# Recognition of a Bacterial Thioesterase by a Nanobody

This site on a bacterial thioesterase posed a problem of mixed chemistry. Strands and a neighboring helix presented backbone polar groups beside hydrophobic side chains, with charged residues nearby. A binder had to cover the nonpolar surface while replacing the hydrogen bonds of the water it displaced. All structures and binding effects described here were inferred by computation, and none was observed experimentally.

Target: MARLSITYPENSLFACSLPVRITDINYGQHLAHDKLISMLHEARAQFFINFGMEESNVAGLGIILSDLAICYQAESFHPDILDIEIALDDPSRCGCDMVYRVSKDNGKTIVATAKTGLVFFDYNHKKVASIPNEFKKLLNA

Starting nanobody: QVQLQESGGGLVQAGGSLRLSCAVSGISISYTQSYWYRQAPGKQRELVAIILLTGKKNYADSAKGRFTISRDNTKNTVYLQMDNLKPEDTAVYYCNAFYDSKLYWGQGTQVTVSS

Predicted structure:
């Protein structure tokens, strides 16, 4: 089985800071791995708003997440503040990767690196669609 | 209410420099991240420079090595230092800020670079 490796592309387009809440803590007293995925979703939603879009409506198209990969590197605890940086990578005709770097302590500790595959979808015609020009501008940044 | 006001634009000869300011009121920029965009006549608005809430900076290829984004939290102001200006840098320059899941824009400041 190949070992999972995720390279962060270093061209962050967006960042946000999210607190680890007491309700995010598992019985081992650290941030639950599934709660981190929920925090990544919040960061992704804010990313789209920051660029004048919505995750559910980018130039009339929706987005399907085709995959998710996470490399966990350090534990997090309440009340840590996590910084989540987002970059885009690996474009194709109909999508790209959204890559996340999660850190704490003002970037001194890397908590995780993750990626989600994004695929644009035309719900009116029920088919995969090309990356809309509005989103494509972020890929050229 | 959150408001952004750009200033510092004007007419400058090629090779010259300008410093744009984006004064922010209604929020502290220490809780935001800021972007500079520009729009030339007949062209679409394009991203120029990024300063993230973490302090990390990124630039479009057209700006790298010539432009520097910065901020002064005590003046609540974001800056764009533009050096070695070229006629193709002529555009209206806009700042924005992202706060509380809302995006705020300034009105823009005109930069004109003559040959």
């Amino acid at each position: 089985m190949a070992r999972l490796s995720i390279t962060y592309p270093e061209n962050s387009l967006f960042a946000c800071s999210l607190p680890v809440r007491i309700t995010d803590i598992n019985y081992g007293q650290h941030l639950a791995h599934d709660k981190l995925i929920s925090m990544l979703h919040e960061a992704r939603a804010q990313f789209f708003i920051n660029f004048g879009m919505e995750e559910s409506n980018v130039a009339g198209l929706g987005i399907i997440l085709s995959d998710l990969a996470i490399c966990y590197q350090a534990e997090s605890f309440h009340p840590d503040i996590l910084d989540i940086e987002i970059a885009l990578d690996d474009p194709s005709r109909c999508g790209c990767d959204m890559v996340y770097r999660v850190s704490k302590d003002n970037g001194k500790t890397i908590v995780a690196t993750a990626k989600t595959g994004l695929v644009f979808f035309d719900y009116n015609h029920k088919k995969v669609a090309s990356i809309p020009n509005e989103f494509k501008k972020l890929l050229n940044a | 209410q959150v408001q952004l006001q750009e200033s510092g634009g004007g007419l400058v000869q090629a090779g010259g420099s300008l410093r744009l300011s984006c004064a922010v009121s209604g929020i502290s920029i220490s809780y935001t991240q800021s972007y500079w965009y520009r729009q030339a006549p007949g062209k679409q608005r394009e991203l120029v420079a990024i300063i993230l809430l973490t302090g990390k900076k990124n630039y479009a290829d057209s700006a790298k090595g010539r432009f520097t984004i910065s901020r002064d939290n005590t003046k609540n102001t974001v800056y764009l230092q533009m050096d070695n200006l070229k006629p193709e840098d002529t555009a209206v320059y806009y700042c924005n800020a992202f706060y509380d899941s809302k995006l705020y824009w300034g009105q823009g400041t005109q930069v004109t670079v003559s040959s």

Residues are numbered sequentially along each chain, without an antibody numbering scheme. Each mutant was made from, and compared with, the reference: the best design up to that point, initially the starting nanobody.

1. The first substitution was glutamine 33 to asparagine, in CDR1. The glutamine had packed against target Phe14 and hydrogen-bonded to the backbone of Ala15. The mutant was predicted to bind better and became the reference. Asparagine kept the hydrogen bond, although both it and binder Phe98 lost contact with target Phe14. The shorter amide may have made the same bond with less flexibility to surrender.

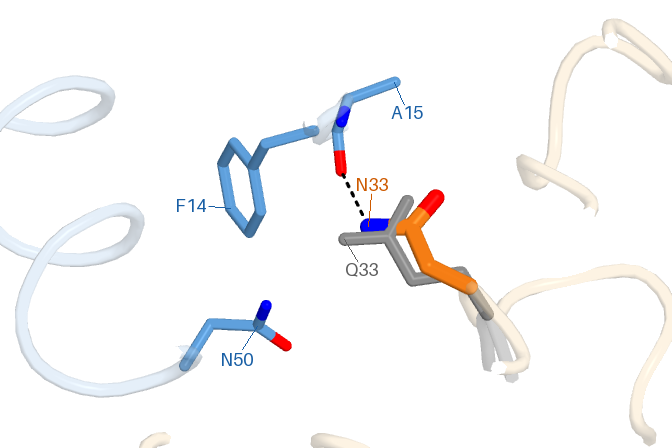
Glutamine 33 to asparagine near target Phe14, Ala15 and Asn50, with the old side chain gray, the new one orange and target residues blue. Each close-up shows one of several predicted models, with close polar atoms joined by dashes; the text counts only contacts that most of the models share.

2. In CDR2, the change was leucine 53 to phenylalanine, where leucine had rested on target Ala15 and Cys16. The computed effect on binding was neutral, and leucine stayed. The ring kept both contacts and reached target Asp83, while binder Phe98 regained target Phe14. Apparently the added contact brought no net benefit.

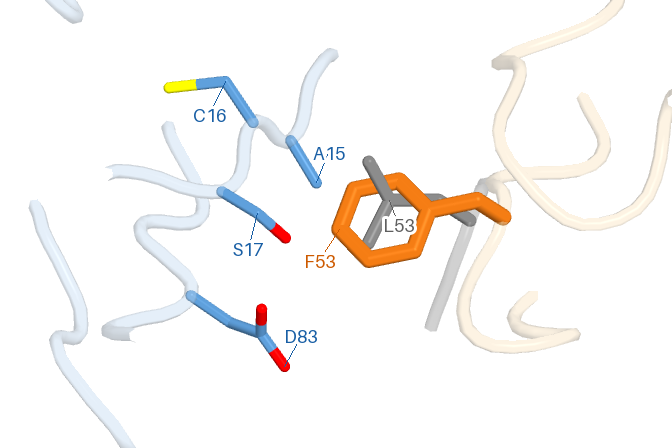
Leucine 53 to phenylalanine beside target Ala15, Cys16, Ser17 and Asp83.

3. Leucine 53 to tryptophan put a larger ring at the same contact with target Ala15 and Cys16. This compromised predicted affinity. Tryptophan touched Ala15 and Asp83 but lost Cys16. Binder Phe98 regained target Phe14, but binder Leu52 and Gln44 stopped packing on target Ala15 and Lys137, respectively. The indole was probably too bulky to sit as leucine had.

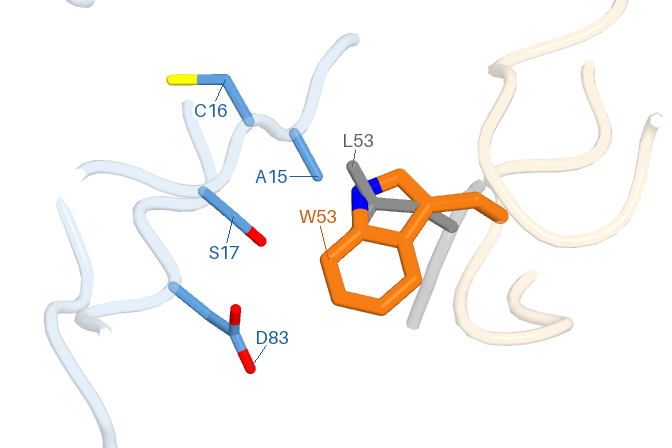
Leucine 53 to tryptophan beside target Ala15, Cys16, Ser17 and Asp83.

4. Asparagine 33 to leucine replaced the amide bonded to the backbone of target Ala15. Relative to the reference, modelled binding was far weaker. No reliable binding arrangement emerged. Leucine, though similar in size, cannot hydrogen-bond through its side chain and presumably left the backbone group without a partner.

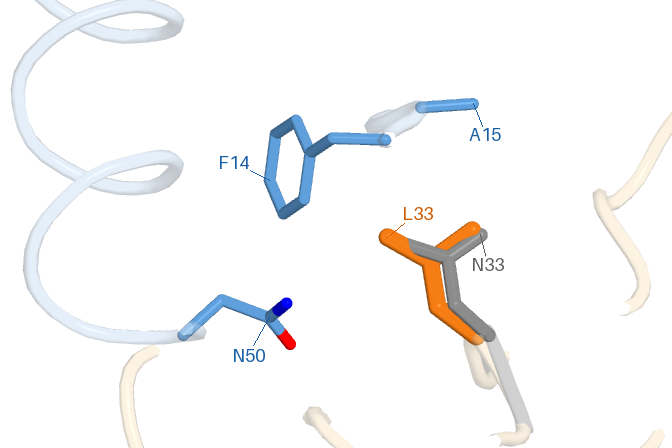
Asparagine 33 to leucine, overlaid on the earlier pose, with target Phe14, Ala15 and Asn50.

5. Asparagine 33 to arginine offered a long, charged donor in place of the bond to target Ala15. The mutant was predicted to perform far worse than the reference, and its position on the target was uncertain. Arginine's length and charge seemed ill suited to a close approach to the strand.

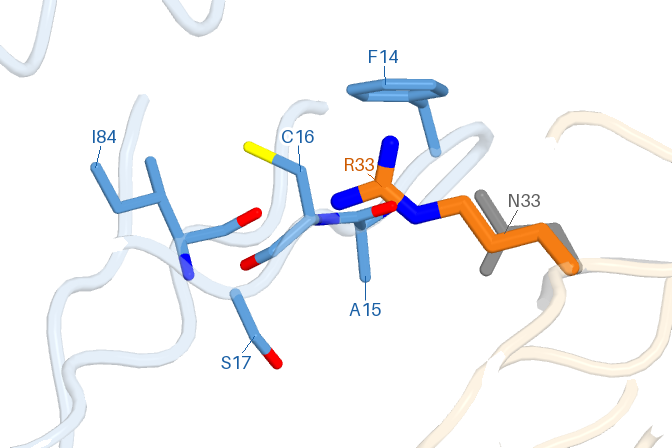
Asparagine 33 to arginine, overlaid on the earlier pose, with target Phe14 through Ser17 and Ile84.

6. Leucine 53 to arginine brought charge to the patch formed by target Ala15 and Cys16. The change decreased predicted affinity. Arginine kept Ala15 and hydrogen-bonded to Ser17 but, like tryptophan, lost Cys16. Since leucine and phenylalanine both covered that cysteine, nonpolar packing there probably mattered more than the new bond.

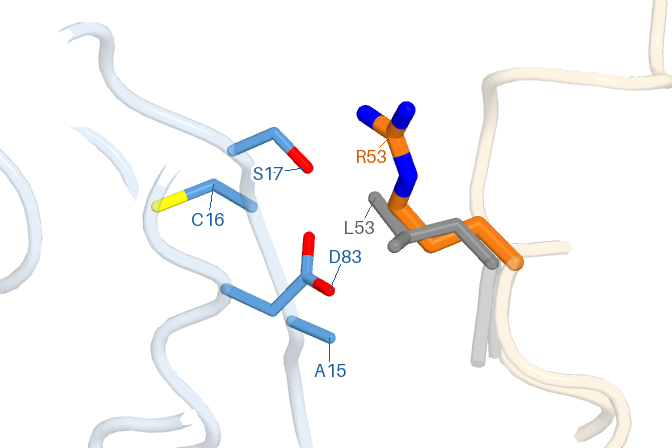
Leucine 53 to arginine beside target Ala15, Cys16, Ser17 and Asp83.

7. Asparagine 58 to arginine altered a CDR2 residue lying against Asn11, in a target loop. The mutant was expected to bind about as well, so the reference stood. Arginine packed on target Asn11 and Leu13 and hydrogen-bonded to the backbones of Asn11 and Ala141. The cost of ordering and desolvating it may have cancelled these gains.

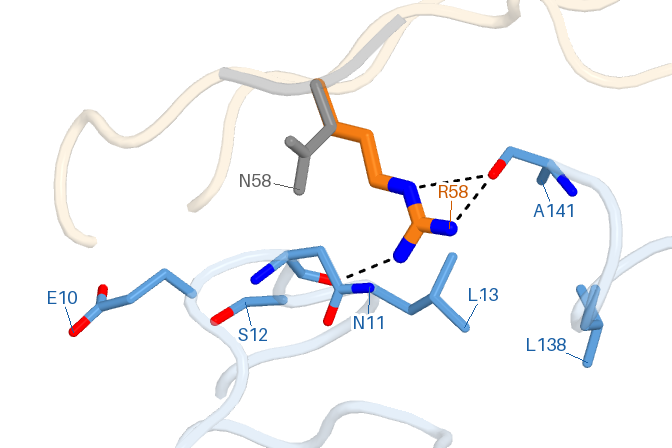
Asparagine 58 to arginine near target Glu10 through Leu13, Leu138 and Ala141.

8. Asparagine 33 to aspartate preserved the shape of the group bonded to the backbone of target Ala15. The predicted effect was strongly negative, and no dependable model of the complex resulted. A carboxylate lacks the amide's donor hydrogens and is costly to remove from water; either could have been responsible.

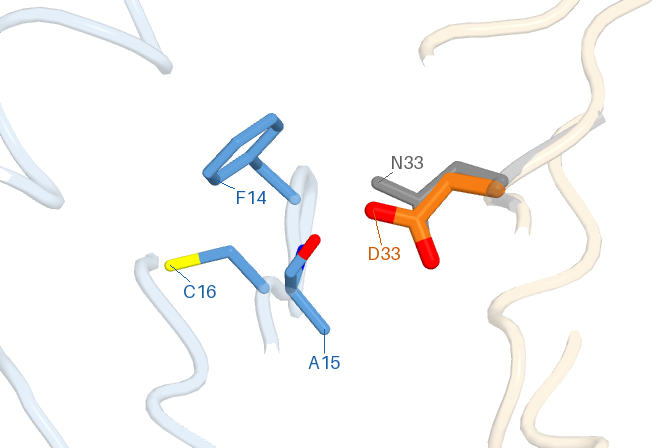
Asparagine 33 to aspartate, overlaid on the earlier pose, with target Phe14, Ala15 and Cys16.

9. Asparagine 33 to phenylalanine exchanged the partner of target Ala15 for an aromatic ring. This severely compromised computed affinity, and the mutant found no convincing orientation. Any opportunity to pack against nearby target Phe14 apparently could not offset the added bulk and missing amide.

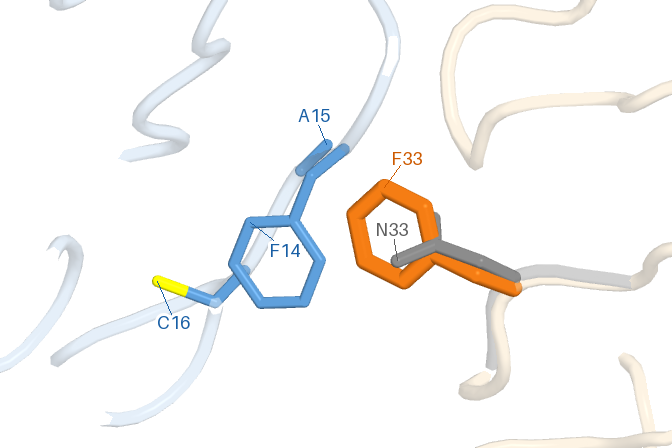
Asparagine 33 to phenylalanine, overlaid on the earlier pose, with target Phe14, Ala15 and Cys16.

10. Leucine 52 to tyrosine changed a CDR2 residue that had packed against target Ser12, Phe14 and Ala15. Beside the reference, the mutant was predicted to bind far more weakly. It could not be placed with confidence. The space against the strand was perhaps too tight for a phenol ring, though a single substitution could not separate size from polarity.

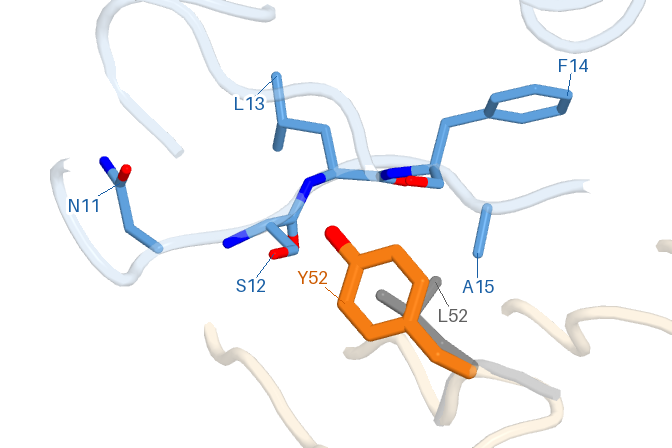
Leucine 52 to tyrosine, overlaid on the earlier pose, with target Asn11 through Ala15.

11. Threonine 54 to asparagine modified the CDR2 contact with target Asp83. The mutant performed on par with the reference in the predictions, and threonine was retained. Asparagine left Asp83 and only grazed target Glu85, while binder Phe98 recovered target Phe14. The threonine contact appeared to contribute little.

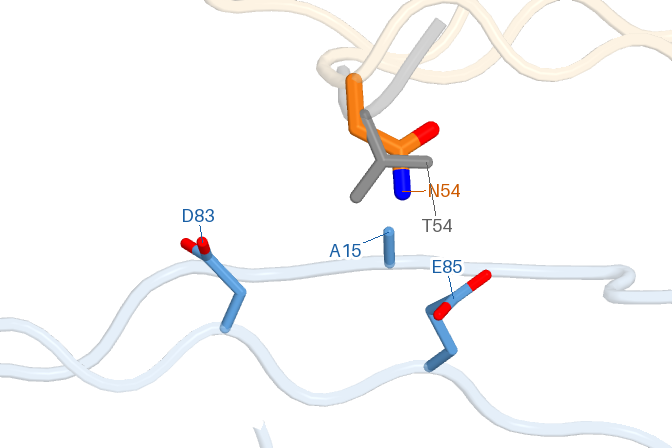
Threonine 54 to asparagine near target Ala15, Asp83 and Glu85.

12. In CDR3, leucine 103 to histidine replaced a side chain resting on Asn50 of the target helix. The change lowered expected affinity. Histidine still packed on Asn50 and added hydrogen bonds to the backbones of Ile49 and Asn50. Elsewhere, binder Thr54 bonded to target Glu85, binder Lys56 stopped packing on it, and binder Phe98 regained target Phe14. These contacts did not explain the decline.

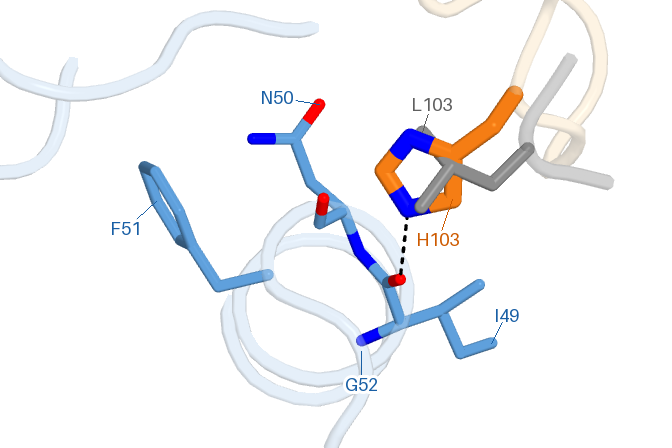
Leucine 103 to histidine beside target Ile49, Asn50, Phe51 and Gly52.

13. Asparagine 58 to alanine trimmed the side chain that lay on target Asn11. Modelled binding was about the same, and the reference was unchanged. Alanine merely brushed target Asn11 and Ser12, and binder Phe98 again reached target Phe14. With arginine also neutral, this position seemed to bear little of the interaction.

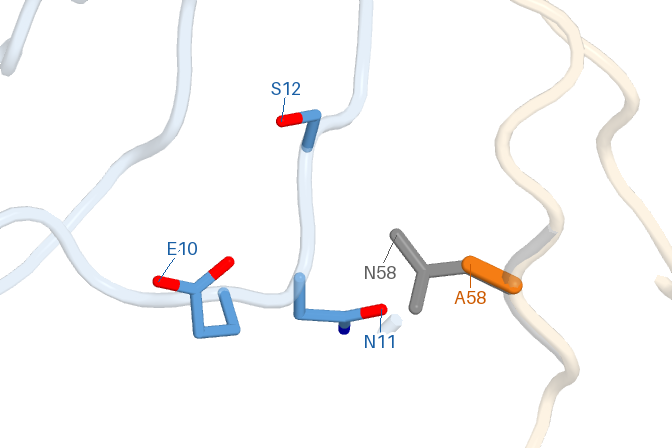
Asparagine 58 to alanine near target Glu10, Asn11 and Ser12.

14. Leucine 103 to asparagine placed an amide where leucine had packed on target Asn50. The predicted effect was positive, and this mutant, also carrying Asn33, became the reference. Asparagine kept the packing and hydrogen-bonded to the backbones of target Ile49 and Asn50 and to the Asn50 side chain. As with histidine, binder Phe98 regained target Phe14 and binder Lys56 stopped packing on target Glu85. The advantage therefore probably lay in the compact amide's fit and its side-chain bond, which histidine had lacked.

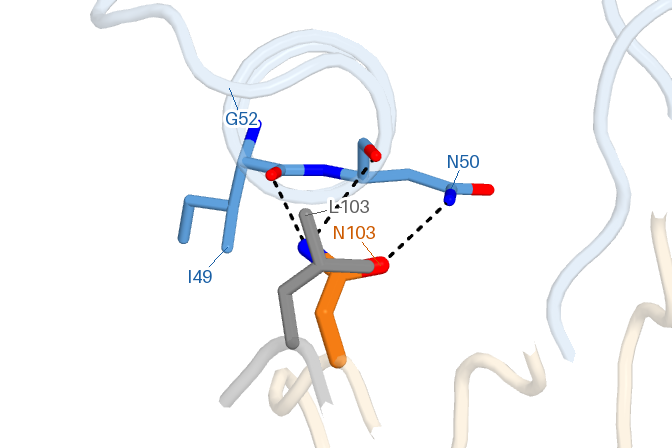
Leucine 103 to asparagine beside target Ile49, Asn50 and Gly52.

15. Tyrosine 59 to glycine removed a CDR2 ring that had scarcely reached target Ala141. The substitution spared predicted affinity but was not carried forward. Glycine made no persistent contact, suggesting that the ring had added little to recognition.

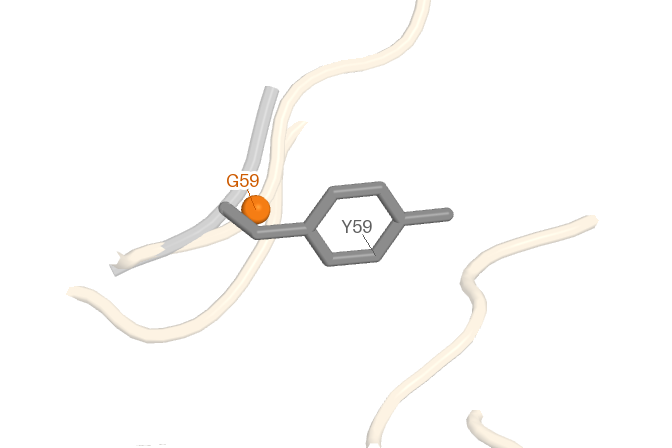
Tyrosine 59 to glycine, with no target residue close enough to be drawn.

16. Asparagine 33 to aspartate was repeated with binder Asn103 present, again replacing the amide bonded to target Ala15. Against the new reference, computed binding was far weaker. The nanobody adopted a different pose, with aspartate hydrogen-bonded to target His78. The added bonds at the helix apparently could not preserve the original arrangement without the amide at 33.

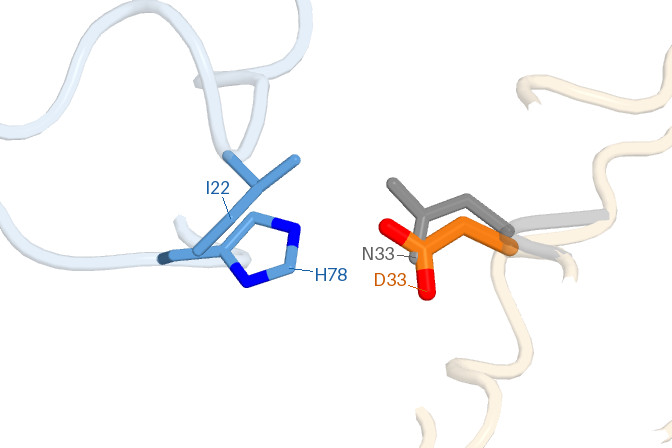
Asparagine 33 to aspartate, with the old binder overlaid on the new pose, near target Ile22 and His78.

17. Phenylalanine 98 to leucine shrank a CDR3 residue that had spanned target Phe14 on the strand and Gln46, Ile49 and Asn50 on the helix. The mutant was predicted to perform worse. Leucine retained only Asn50. Binder Leu52 also lost contact with target Leu13, and binder Asn103 lost its bond to the target Asn50 side chain. The smaller residue probably underfilled the space and loosened the surrounding interface.

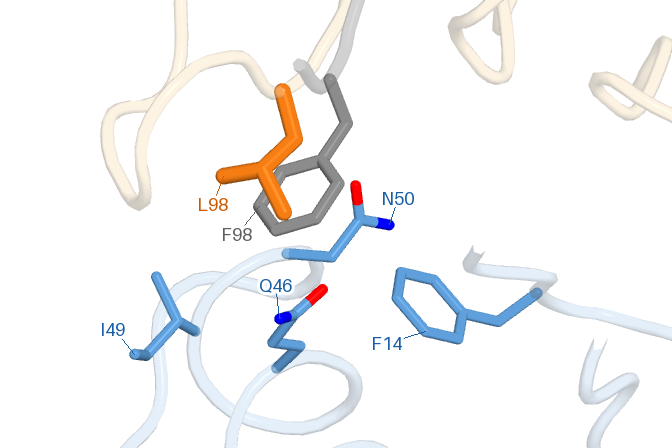
Phenylalanine 98 to leucine among target Phe14, Gln46, Ile49 and Asn50.

18. Phenylalanine 98 to methionine set a flexible chain against the same target residues, Phe14, Gln46, Ile49 and Asn50. This decreased modelled affinity. Methionine reached them all, yet binder Leu52 and Asn103 suffered the same losses as in the leucine mutant. Reach alone seemed insufficient, and the flat, rigid ring may have held strand and helix contacts in register.

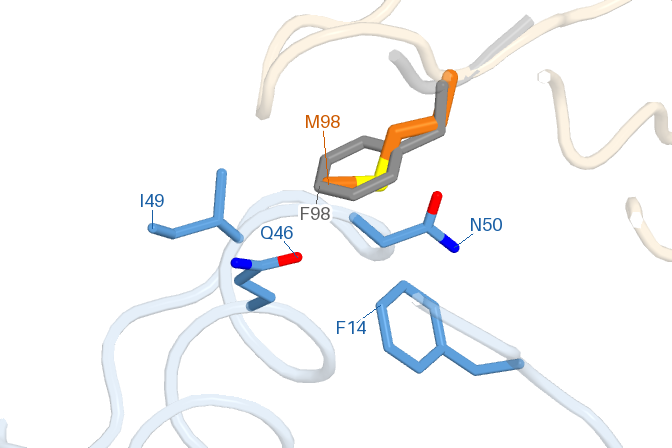
Phenylalanine 98 to methionine among target Phe14, Gln46, Ile49 and Asn50.

The best design overall was mutant 14, combining glutamine 33 to asparagine with leucine 103 to asparagine. It was predicted to bind far better than the starting nanobody, with a confidently modelled interface.

Final nanobody: QVQLQESGGGLVQAGGSLRLSCAVSGISISYTNSYWYRQAPGKQRELVAIILLTGKKNYADSAKGRFTISRDNTKNTVYLQMDNLKPEDTAVYYCNAFYDSKNYWGQGTQVTVSS

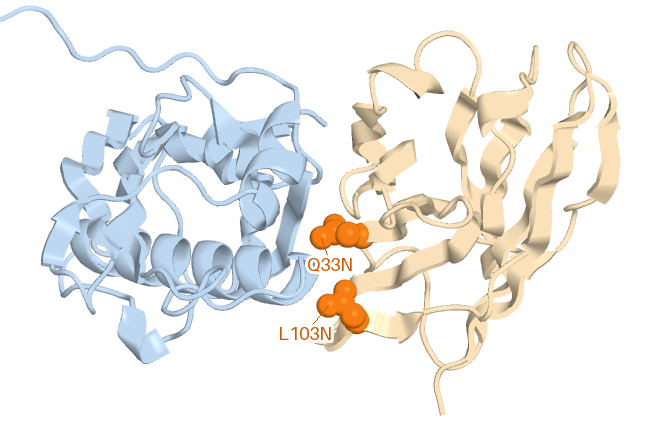
The whole final complex, with the target pale blue, the binder pale orange and the side chains that differ from the start as orange spheres.

The predictions favored short, neutral amides at two binder positions: Asn33 against the backbone of target Ala15, and Asn103 against target Ile49 and Asn50. They also favored an aromatic ring at 98 to bridge target Phe14 and the helix, leucine at 52 along the strand, and a moderately sized hydrophobe, leucine or phenylalanine, at 53 over target Ala15 and Cys16. Binder Tyr35 bonded to both strand and helix, through target Leu13 and Asn50, but was never varied. Binder positions 54, 58 and 59 tolerated the changes tried without benefiting.

The choices to avoid, by the same predictions, were charged or hydrophobic residues at 33, tyrosine at 52, tryptophan or arginine at 53, leucine or methionine at 98, and histidine at 103. Additional contacts alone did not ensure better predicted binding; the site favored side chains whose size and polarity both matched the surface beneath them.